# A minibinder for a Parcubacteria phosphotyrosine protein phosphatase I domain-containing protein

The target is a phosphotyrosine protein phosphatase I domain-containing protein from the unclassified Parcubacteria group.

Target sequence: MEPRIILFVCNGNIHRSVVAEVRCRQALIELGLGESYIVISRGVQGSIDGSDPTKHRNLQDYPVWTEVKLSLDDLGIDISGVNRTPITLGDVESADTIIVMSTDVLNGSKDIGDECLRVQFLQFFHKMHLFLELENSKEGIDDCGETGRQPKYREVNEQICRVIDHNIQTIIAWCDT

Starting binder sequence: MTYEEQVEEEIELLEEYAERYGVDVEPLKRKLRAAYEAYDATRDEDGEDYDEDAYFNFNDVAFDIRDFRKALRASE

Predicted complex (target, then binder):
Amino acid sequence: MEPRIILFVCNGNIHRSVVAEVRCRQALIELGLGESYIVISRGVQGSIDGSDPTKHRNLQDYPVWTEVKLSLDDLGIDISGVNRTPITLGDVESADTIIVMSTDVLNGSKDIGDECLRVQFLQFFHKMHLFLELENSKEGIDDCGETGRQPKYREVNEQICRVIDHNIQTIIAWCDT
Amino acid sequence: MTYEEQVEEEIELLEEYAERYGVDVEPLKRKLRAAYEAYDATRDEDGEDYDEDAYFNFNDVAFDIRDFRKALRASE
Repeated sequence: MEPRIILFVCNGNIHRSVVAEVRCRQALIELGLGESYIVISRGVQGSIDGSDPTKHRNLQDYPVWTEVKLSLDDLGIDISGVNRTPITLGDVESADTIIVMSTDVLNGSKDIGDECLRVQFLQFFHKMHLFLELENSKEGIDDCGETGRQPKYREVNEQICRVIDHNIQTIIAWCDT
Repeated sequence: MTYEEQVEEEIELLEEYAERYGVDVEPLKRKLRAAYEAYDATRDEDGEDYDEDAYFNFNDVAFDIRDFRKALRASE
């Protein structure tokens, strides 16, 4: 039987969705399900117009990286080799569930307009969930950005990991529908 | 795509589900149009200012529709 595909999405695919991807994969492995699931992550940024992904820095290029990495190391998460990847129709079609880190990535905002998932992929909205729906919330995970401070990054990293750890069975159940 | 166009596409998709599953979607269509119109009325011309409660309500209706469609698909 082919593995189910869990797809995490944020704006840039440099932080939030990558942390979620790595932690979700770890949690599945700890349950003995590592071969039953493929976990991937993508970003909406650059997904329509093919804008050059190298115009946006990866997280390791941010001034706060060495401090942020300490938070990730404490959590056992290694994202140092990550290259941001814009989402494609093929990614959406192949995914069994799509977990979206924030409301602007899903539904749009002044900054994310037509690149948001609901506009691009309306017919697949039935398999899309906001990440914090796992906690009965319709809020998003904060985007720390280049100006974010290390304590905020640590807070967000810990939040993502905690939510996944507490709700891994719900994530699994989302793949079946 | 404008929000108005997006709403019309969502309504068309609801109508496809109504046909496929034999269900009444008119209440959801009315709810979606009403939520969109309420949200749209609060936006400035550039879309940079709007009523956040109206925005969240519009998004809540979209999630209700998602859940409705998801439940119908699960019944197959």

All structures here are computed, and each outcome reflects a prediction about the interface rather than a measured affinity.

## Helix 3 and the target's H126 region

Step 1 makes D60→N, R66→L and R73→H in helix 3 of the starting design. The predicted effect is strongly negative. Originally, D60 forms a salt bridge with the target's K138, and R73 hydrogen-bonds to and rests against the target's H126. R66 lies across the target's F125 and H126, hydrogen-bonds to its M128 backbone and pairs with its E133. The variant cannot be placed reliably. Losing the charges for both salt bridges is a plausible cause, but the mutations cannot be separated. The starting design remains the current lead.

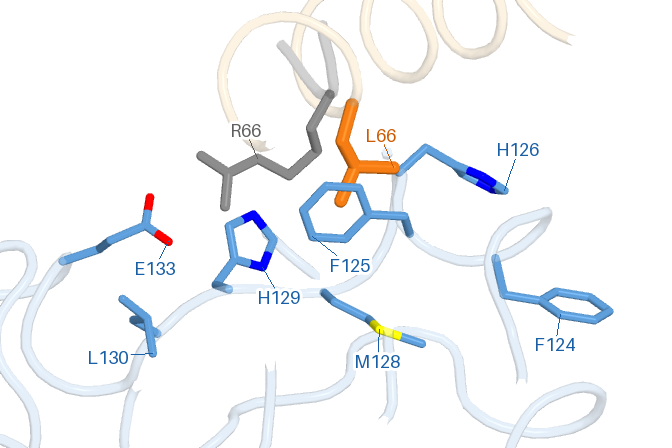
R66→L laid onto the earlier pose near the target's F125, H126, M128 and E133, with the old side chain gray, the new one orange and target residues blue. Each close-up shows one of several predicted models, with close polar atoms joined by dashes; only those that persist from model to model count as bonds in the text.

Step 2 combines Q6→Y in helix 1 with A62→L in helix 3, and the predicted effect is again strongly negative. In the current lead, Q6 touches the target's V119, while A62 sits against the target's R118 and F125. Both replacements add bulk, but with no dependable model of the complex, neither can be shown to clash. Both are dropped.

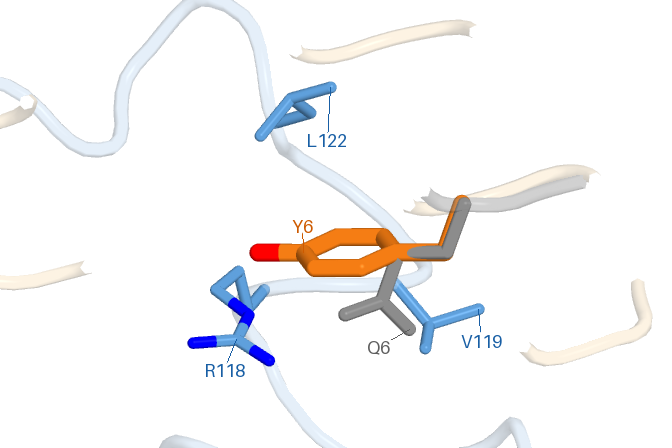
Q6→Y laid onto the earlier pose beside the target's R118, V119 and L122.

Step 3 tests R73→Y alone, with a strongly negative predicted effect. Arginine gives the target's H126 a hydrogen bond and a packing surface, whereas the tyrosine variant has no convincing docked position. A rigid phenol ring may fit this spot poorly, though no new contacts are available to confirm that. R73 stays.

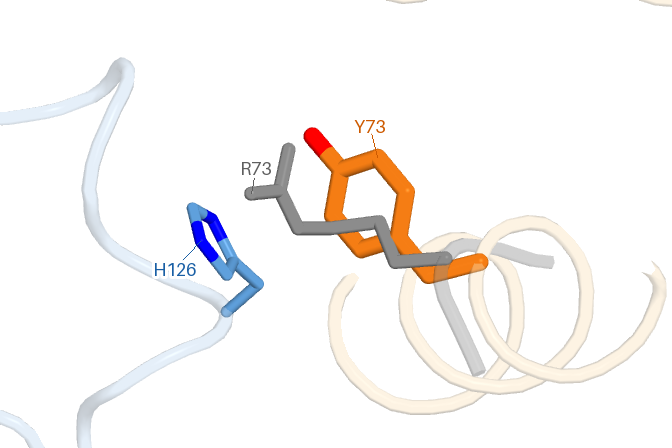
R73→Y beside the target's H126.

Step 4 pairs Y55→L with R66→L, both in helix 3. The predicted effect is negative by a wide margin. Y55 hydrogen-bonds to the backbone of the target's G108, and R66 makes polar links to the target's M128 and E133. A leucine side chain can do neither job, and the variant's placement is uncertain. R66→L is shared with step 1, which casts suspicion on it without isolating it. The current lead is unchanged.

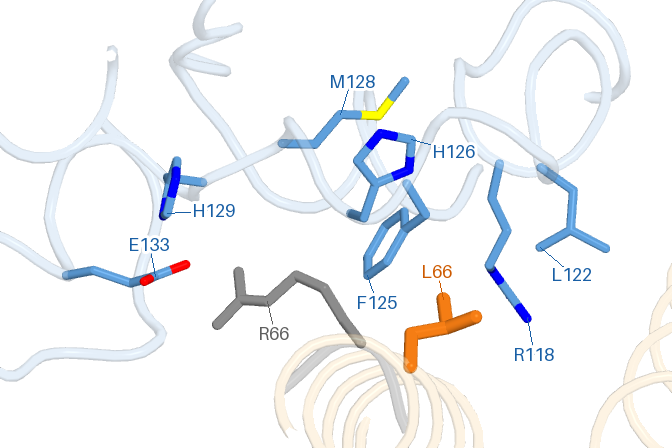
R66→L among the target's F125, H126, M128 and E133.

Step 5 makes R73→H on its own, and the predicted effect is positive. Histidine keeps the packing against the target's H126 but gives up the hydrogen bond. Elsewhere, the binder's R69 gains hydrogen bonds to the backbone of the target's L122 and Q123, while the binder's F63 loses touch with the target's F125. A ring more compact than arginine or tyrosine may let this part of the helix settle differently. The result also suggests that R73→H was not by itself the trouble in step 1. This variant becomes the current lead.

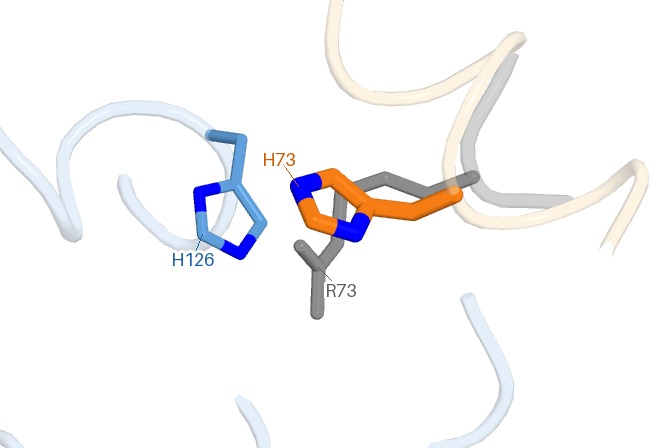
R73→H next to the target's H126.

## The binder's face toward the target's R118 and L122

For step 6, the mutations are E10→D in helix 1 and A62→V and R69→P in helix 3. Their predicted effect is strongly negative. In the current lead, E10 pairs with the target's R118 and leans on its L122, A62 meets the target's R118 and F125, and R69 holds its new backbone hydrogen bonds. No trustworthy complex emerges. Aspartate shortens the acid's reach, valine is less suited to helices than alanine, and proline tends to break them. Any of these could contribute, and none is kept.

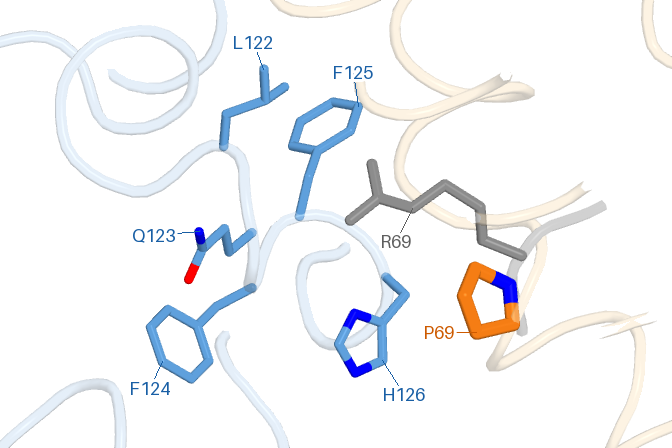
R69→P laid onto the earlier pose near the target's L122, Q123 and H126.

Step 7 brings together Q6→I, A62→L and R69→F, for a large negative predicted effect. The old side chains touch the target at V119, at R118 and F125, and at the L122 and Q123 backbone, respectively. Phenylalanine cannot donate R69's hydrogen bonds, and A62→L recurs from step 2. The variant's position is too uncertain to tell which matters, and the current lead stands.

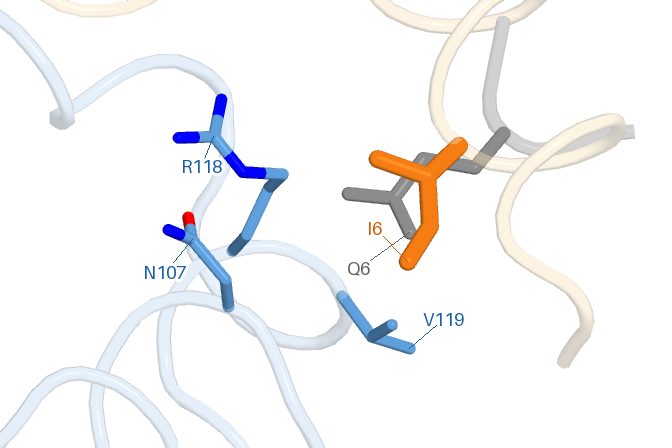
Q6→I near the target's N107, R118 and V119.

Step 8 introduces E10→Y, along with F58→W and R69→I in helix 3. The predicted effect is roughly neutral. Y10 replaces the salt bridge to the target's R118 with a hydrogen bond and packs against the target's R118, L122 and F125. F58 only grazes that arginine, and W58 makes no lasting contact. I69 exchanges backbone hydrogen bonds for packing on the target's H126.

Nearby, the binder's N59 and R66 gain hydrogen bonds to the target's N107 and H129, respectively, while Y55 loses its own. Gains and losses may cancel, and neither E10's charge nor R69's hydrogen bonds appear indispensable. The current lead is retained.

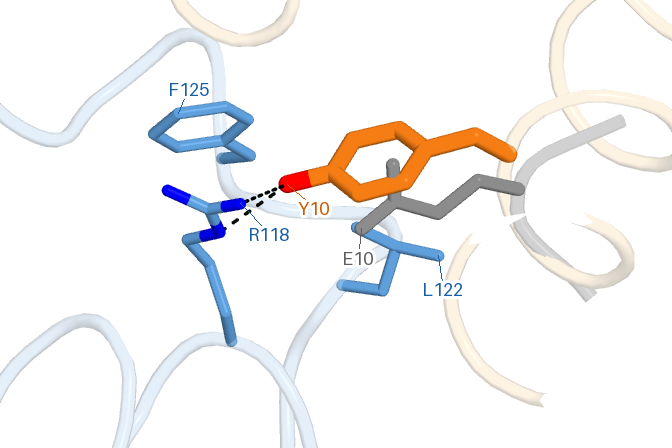
E10→Y beside the target's R118, L122 and F125.

In step 9, Y17→K in helix 1 accompanies F58→E and F63→Y in helix 3. The predicted effect is sharply negative. Y17 and F58 merely brush the target's H126 and R118, respectively, whereas F63 packs against the target's L106, L130 and K138. The variant finds no reliable placement. Turning aromatic side chains into charged ones might disturb the binder's own packing, but the cause is unresolved. All three mutations are discarded.

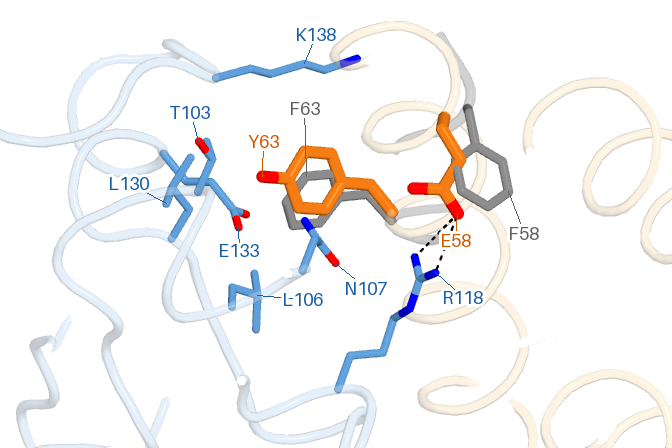
F63→Y and F58→E near the target's L106, N107, R118, L130 and K138.

Step 10 makes Q6→M and, in helix 3, K70→R. Here the predicted effect is positive. M6 keeps the contact with the target's V119 and extends to its R118, as suits a flexible, nonpolar side chain. R70 preserves lysine's hydrogen bonds to the target's H126 backbone and T177, and adds one to the target's H129. Arginine's broad, charged tip can serve several partners at once.

The binder's Y3 also gains a hydrogen bond to the target's N107 backbone, and R69 engages the target's H126, although L13 loosens from the target's L122. Either mutation may account for the gain, and both enter the current lead.

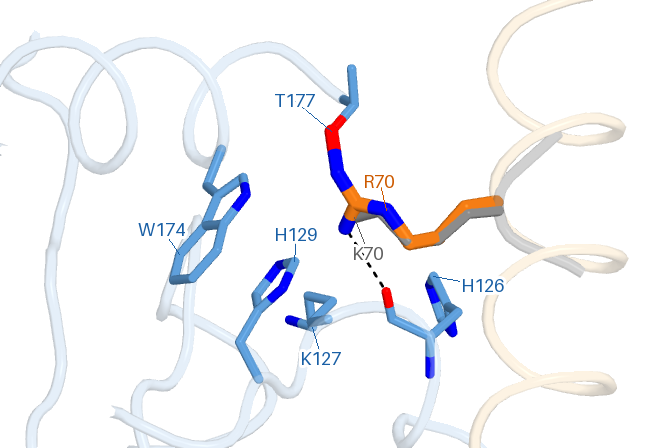
K70→R among the target's H126, H129 and T177.

Step 11 changes only V61→A in helix 3, and its predicted effect is strongly negative. Neither side chain makes a persistent contact with the target. The binder's R69 loses its hydrogen bond and packing with the target's H126, while L13 gains contact with the target's Q123. These shifts hardly explain so large a drop. Valine may support the packing between the binder's helices, and it stays.

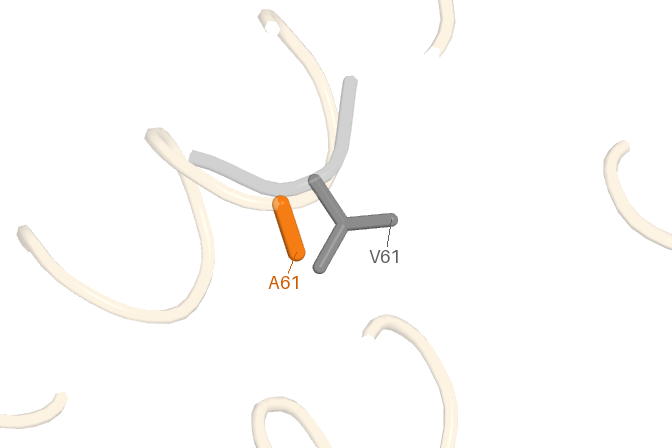
V61→A, with no target residue close enough to be drawn.

## Helix 3 between the target's N107 and K138

Step 12 combines E9→A in helix 1 with Y55→F and F63→Y, giving a positive predicted effect. Position 9 only skims the target's L122, before and after. F55 lacks the hydroxyl that bonded to the target's G108 backbone and rests against that glycine instead. Y63 keeps packing on the target's L106 and K138 and hydrogen-bonds to its N107, while losing contact with its L130 and E133. The binder's Y3 also settles against the target's V119.

Tyrosine seems suited to a nonpolar patch with a polar rim, although its contribution is not isolated. Its presence here suggests that F63→Y alone does not explain step 9. All three mutations carry forward.

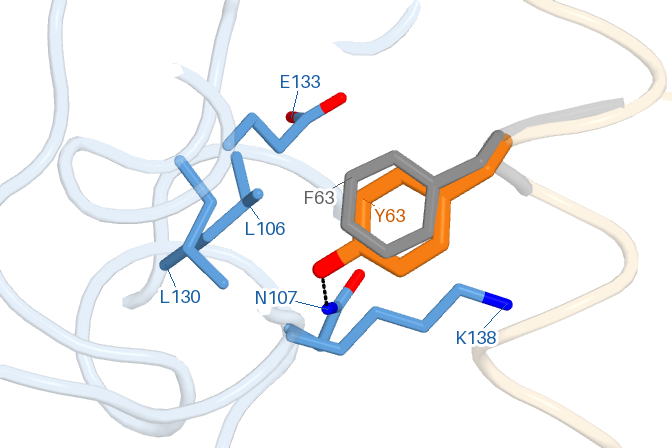
F63→Y among the target's L106, N107, L130 and K138.

Step 13 tries E48→G, in a binder loop, with Y63→L. The predicted effect is heavily negative. E48 lies against the target's K110, and G48 makes a backbone hydrogen bond to it instead. L63 retains only the contact with the target's K138, losing the target's L106 and N107. The binder's F56 also comes away from that lysine. Leucine probably fills the site less well than an aromatic ring, though glycine may also loosen the loop. Neither mutation is adopted.

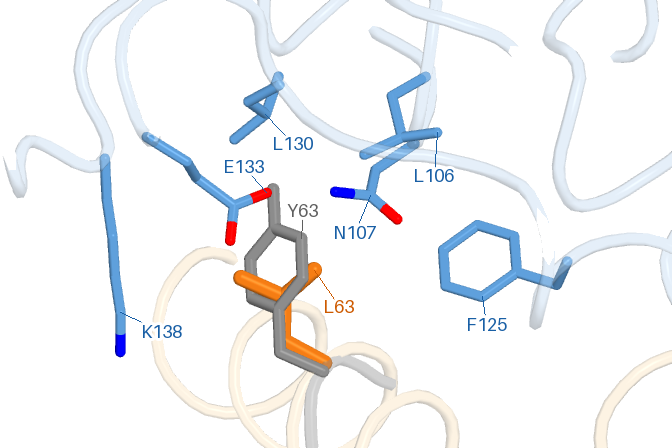
Y63→L near the target's L106, N107 and K138.

## The target's R118 and F125 and their surroundings

With E10→M and L13→I in helix 1, plus A62→F, step 14 has a positive predicted effect. M10 gives up the salt bridge to the target's R118 but stays against its L122. I13 packs on the target's L122 and Q123, which leucine only grazed. F62 keeps alanine's contacts with the target's R118 and F125 and also reaches its L122.

Elsewhere, the binder's N59 hydrogen-bonds to the target's R118, Y63 meets the target's F125, and R66 meets the target's H129. Fuller nonpolar packing seems to outweigh the loss of both the salt bridge and R69's hydrogen bonds. Position 62 evidently has room for a large ring, so size alone is unlikely to explain the earlier leucine and valine variants. This combination becomes the current lead.

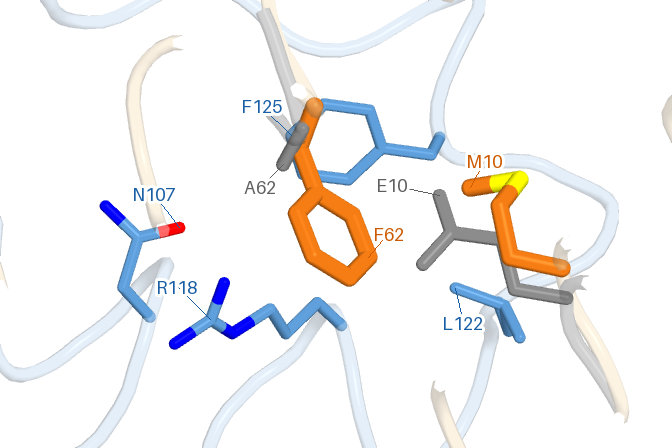
A62→F and E10→M around the target's R118, L122 and F125.

Step 15 makes N59→Y, D60→Q and R69→N along helix 3, and the predicted effect is negative. Y59 still touches the target's N107 but lacks the hydrogen bond to its R118. Q60 reduces the salt bridge with the target's K138 to a hydrogen bond and packing. N69, like arginine, rests on the target's H126. The binder's Y3 also loses its hydrogen bond, and Y63 slips off the target's K138. Weaker polar pairing is a likely cost, and the mutations are set aside.

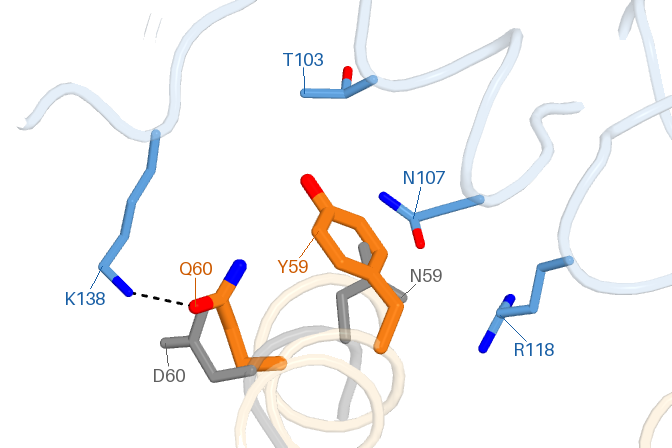
N59→Y and D60→Q near the target's N107, R118 and K138.

Step 16 applies M1→E at the binder's N-terminus, together with F58→W and R66→N. The predicted effect comes out negative. E1 loses methionine's contact with the target's V119, while W58 gains packing on the target's R118. N66 touches the target's F125 and hydrogen-bonds to its backbone, but no longer reaches the target's H126, M128, H129 or E133. The binder's R70 picks up the hydrogen bond to the target's M128 backbone and loses the one to its T177. Asparagine is probably too short to replace arginine and lacks its charge, though E1 may share the cost. The current lead holds.

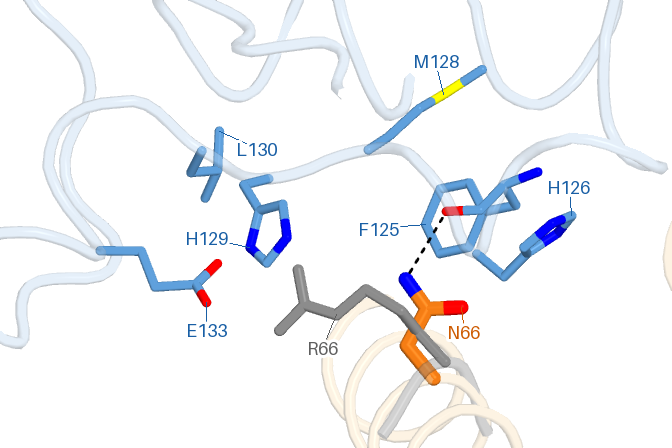
R66→N near the target's F125, H126, M128, H129 and E133.

## The resulting complex

The best design overall comes from step 14 and carries Q6→M, E9→A, E10→M, L13→I, Y55→F, A62→F, F63→Y, K70→R and R73→H. Its interface is predicted with confidence and ranks far above that of the starting design.

Final binder sequence: MTYEEMVEAMIEILEEYAERYGVDVEPLKRKLRAAYEAYDATRDEDGEDYDEDAFFNFNDVFYDIRDFRRALHASE

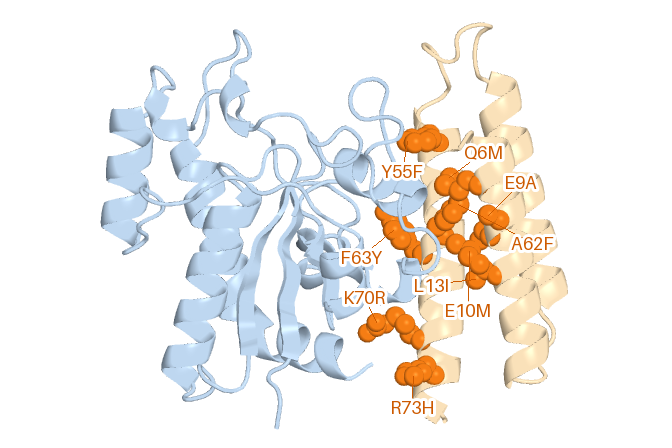
The final complex, with the target pale blue, the binder pale orange and the side chains that differ from the start shown as orange spheres.

## What this target wants from a binder

The predictions favor nonpolar cover over the target's V119, L122 and F125 and the stem of its R118. The binder's M1, Y3, M6, M10 and I13 supply this from one side, and the aromatic F62 from the other. Position 63 favors an aromatic ring against the target's L106, F125, L130 and K138, with tyrosine's hydroxyl reaching its N107.

Around that patch, the predictions favor specific polar partners: N59 for the target's R118, an acid at 60 for its K138, arginine at 66 for its E133 and M128 backbone, and arginine at 70 for its H126 backbone, H129 and T177. Most of these preferences come from combined mutations, so they remain inferences.

Single mutations give the clearest advice, favoring histidine over arginine and especially tyrosine at 73, and valine over alanine at 61, even though that position makes no steady target contact. More tentatively, the predictions argue against shortening or neutralizing R66, removing D60's charge, replacing the ring at 63 with leucine, or putting proline into helix 3.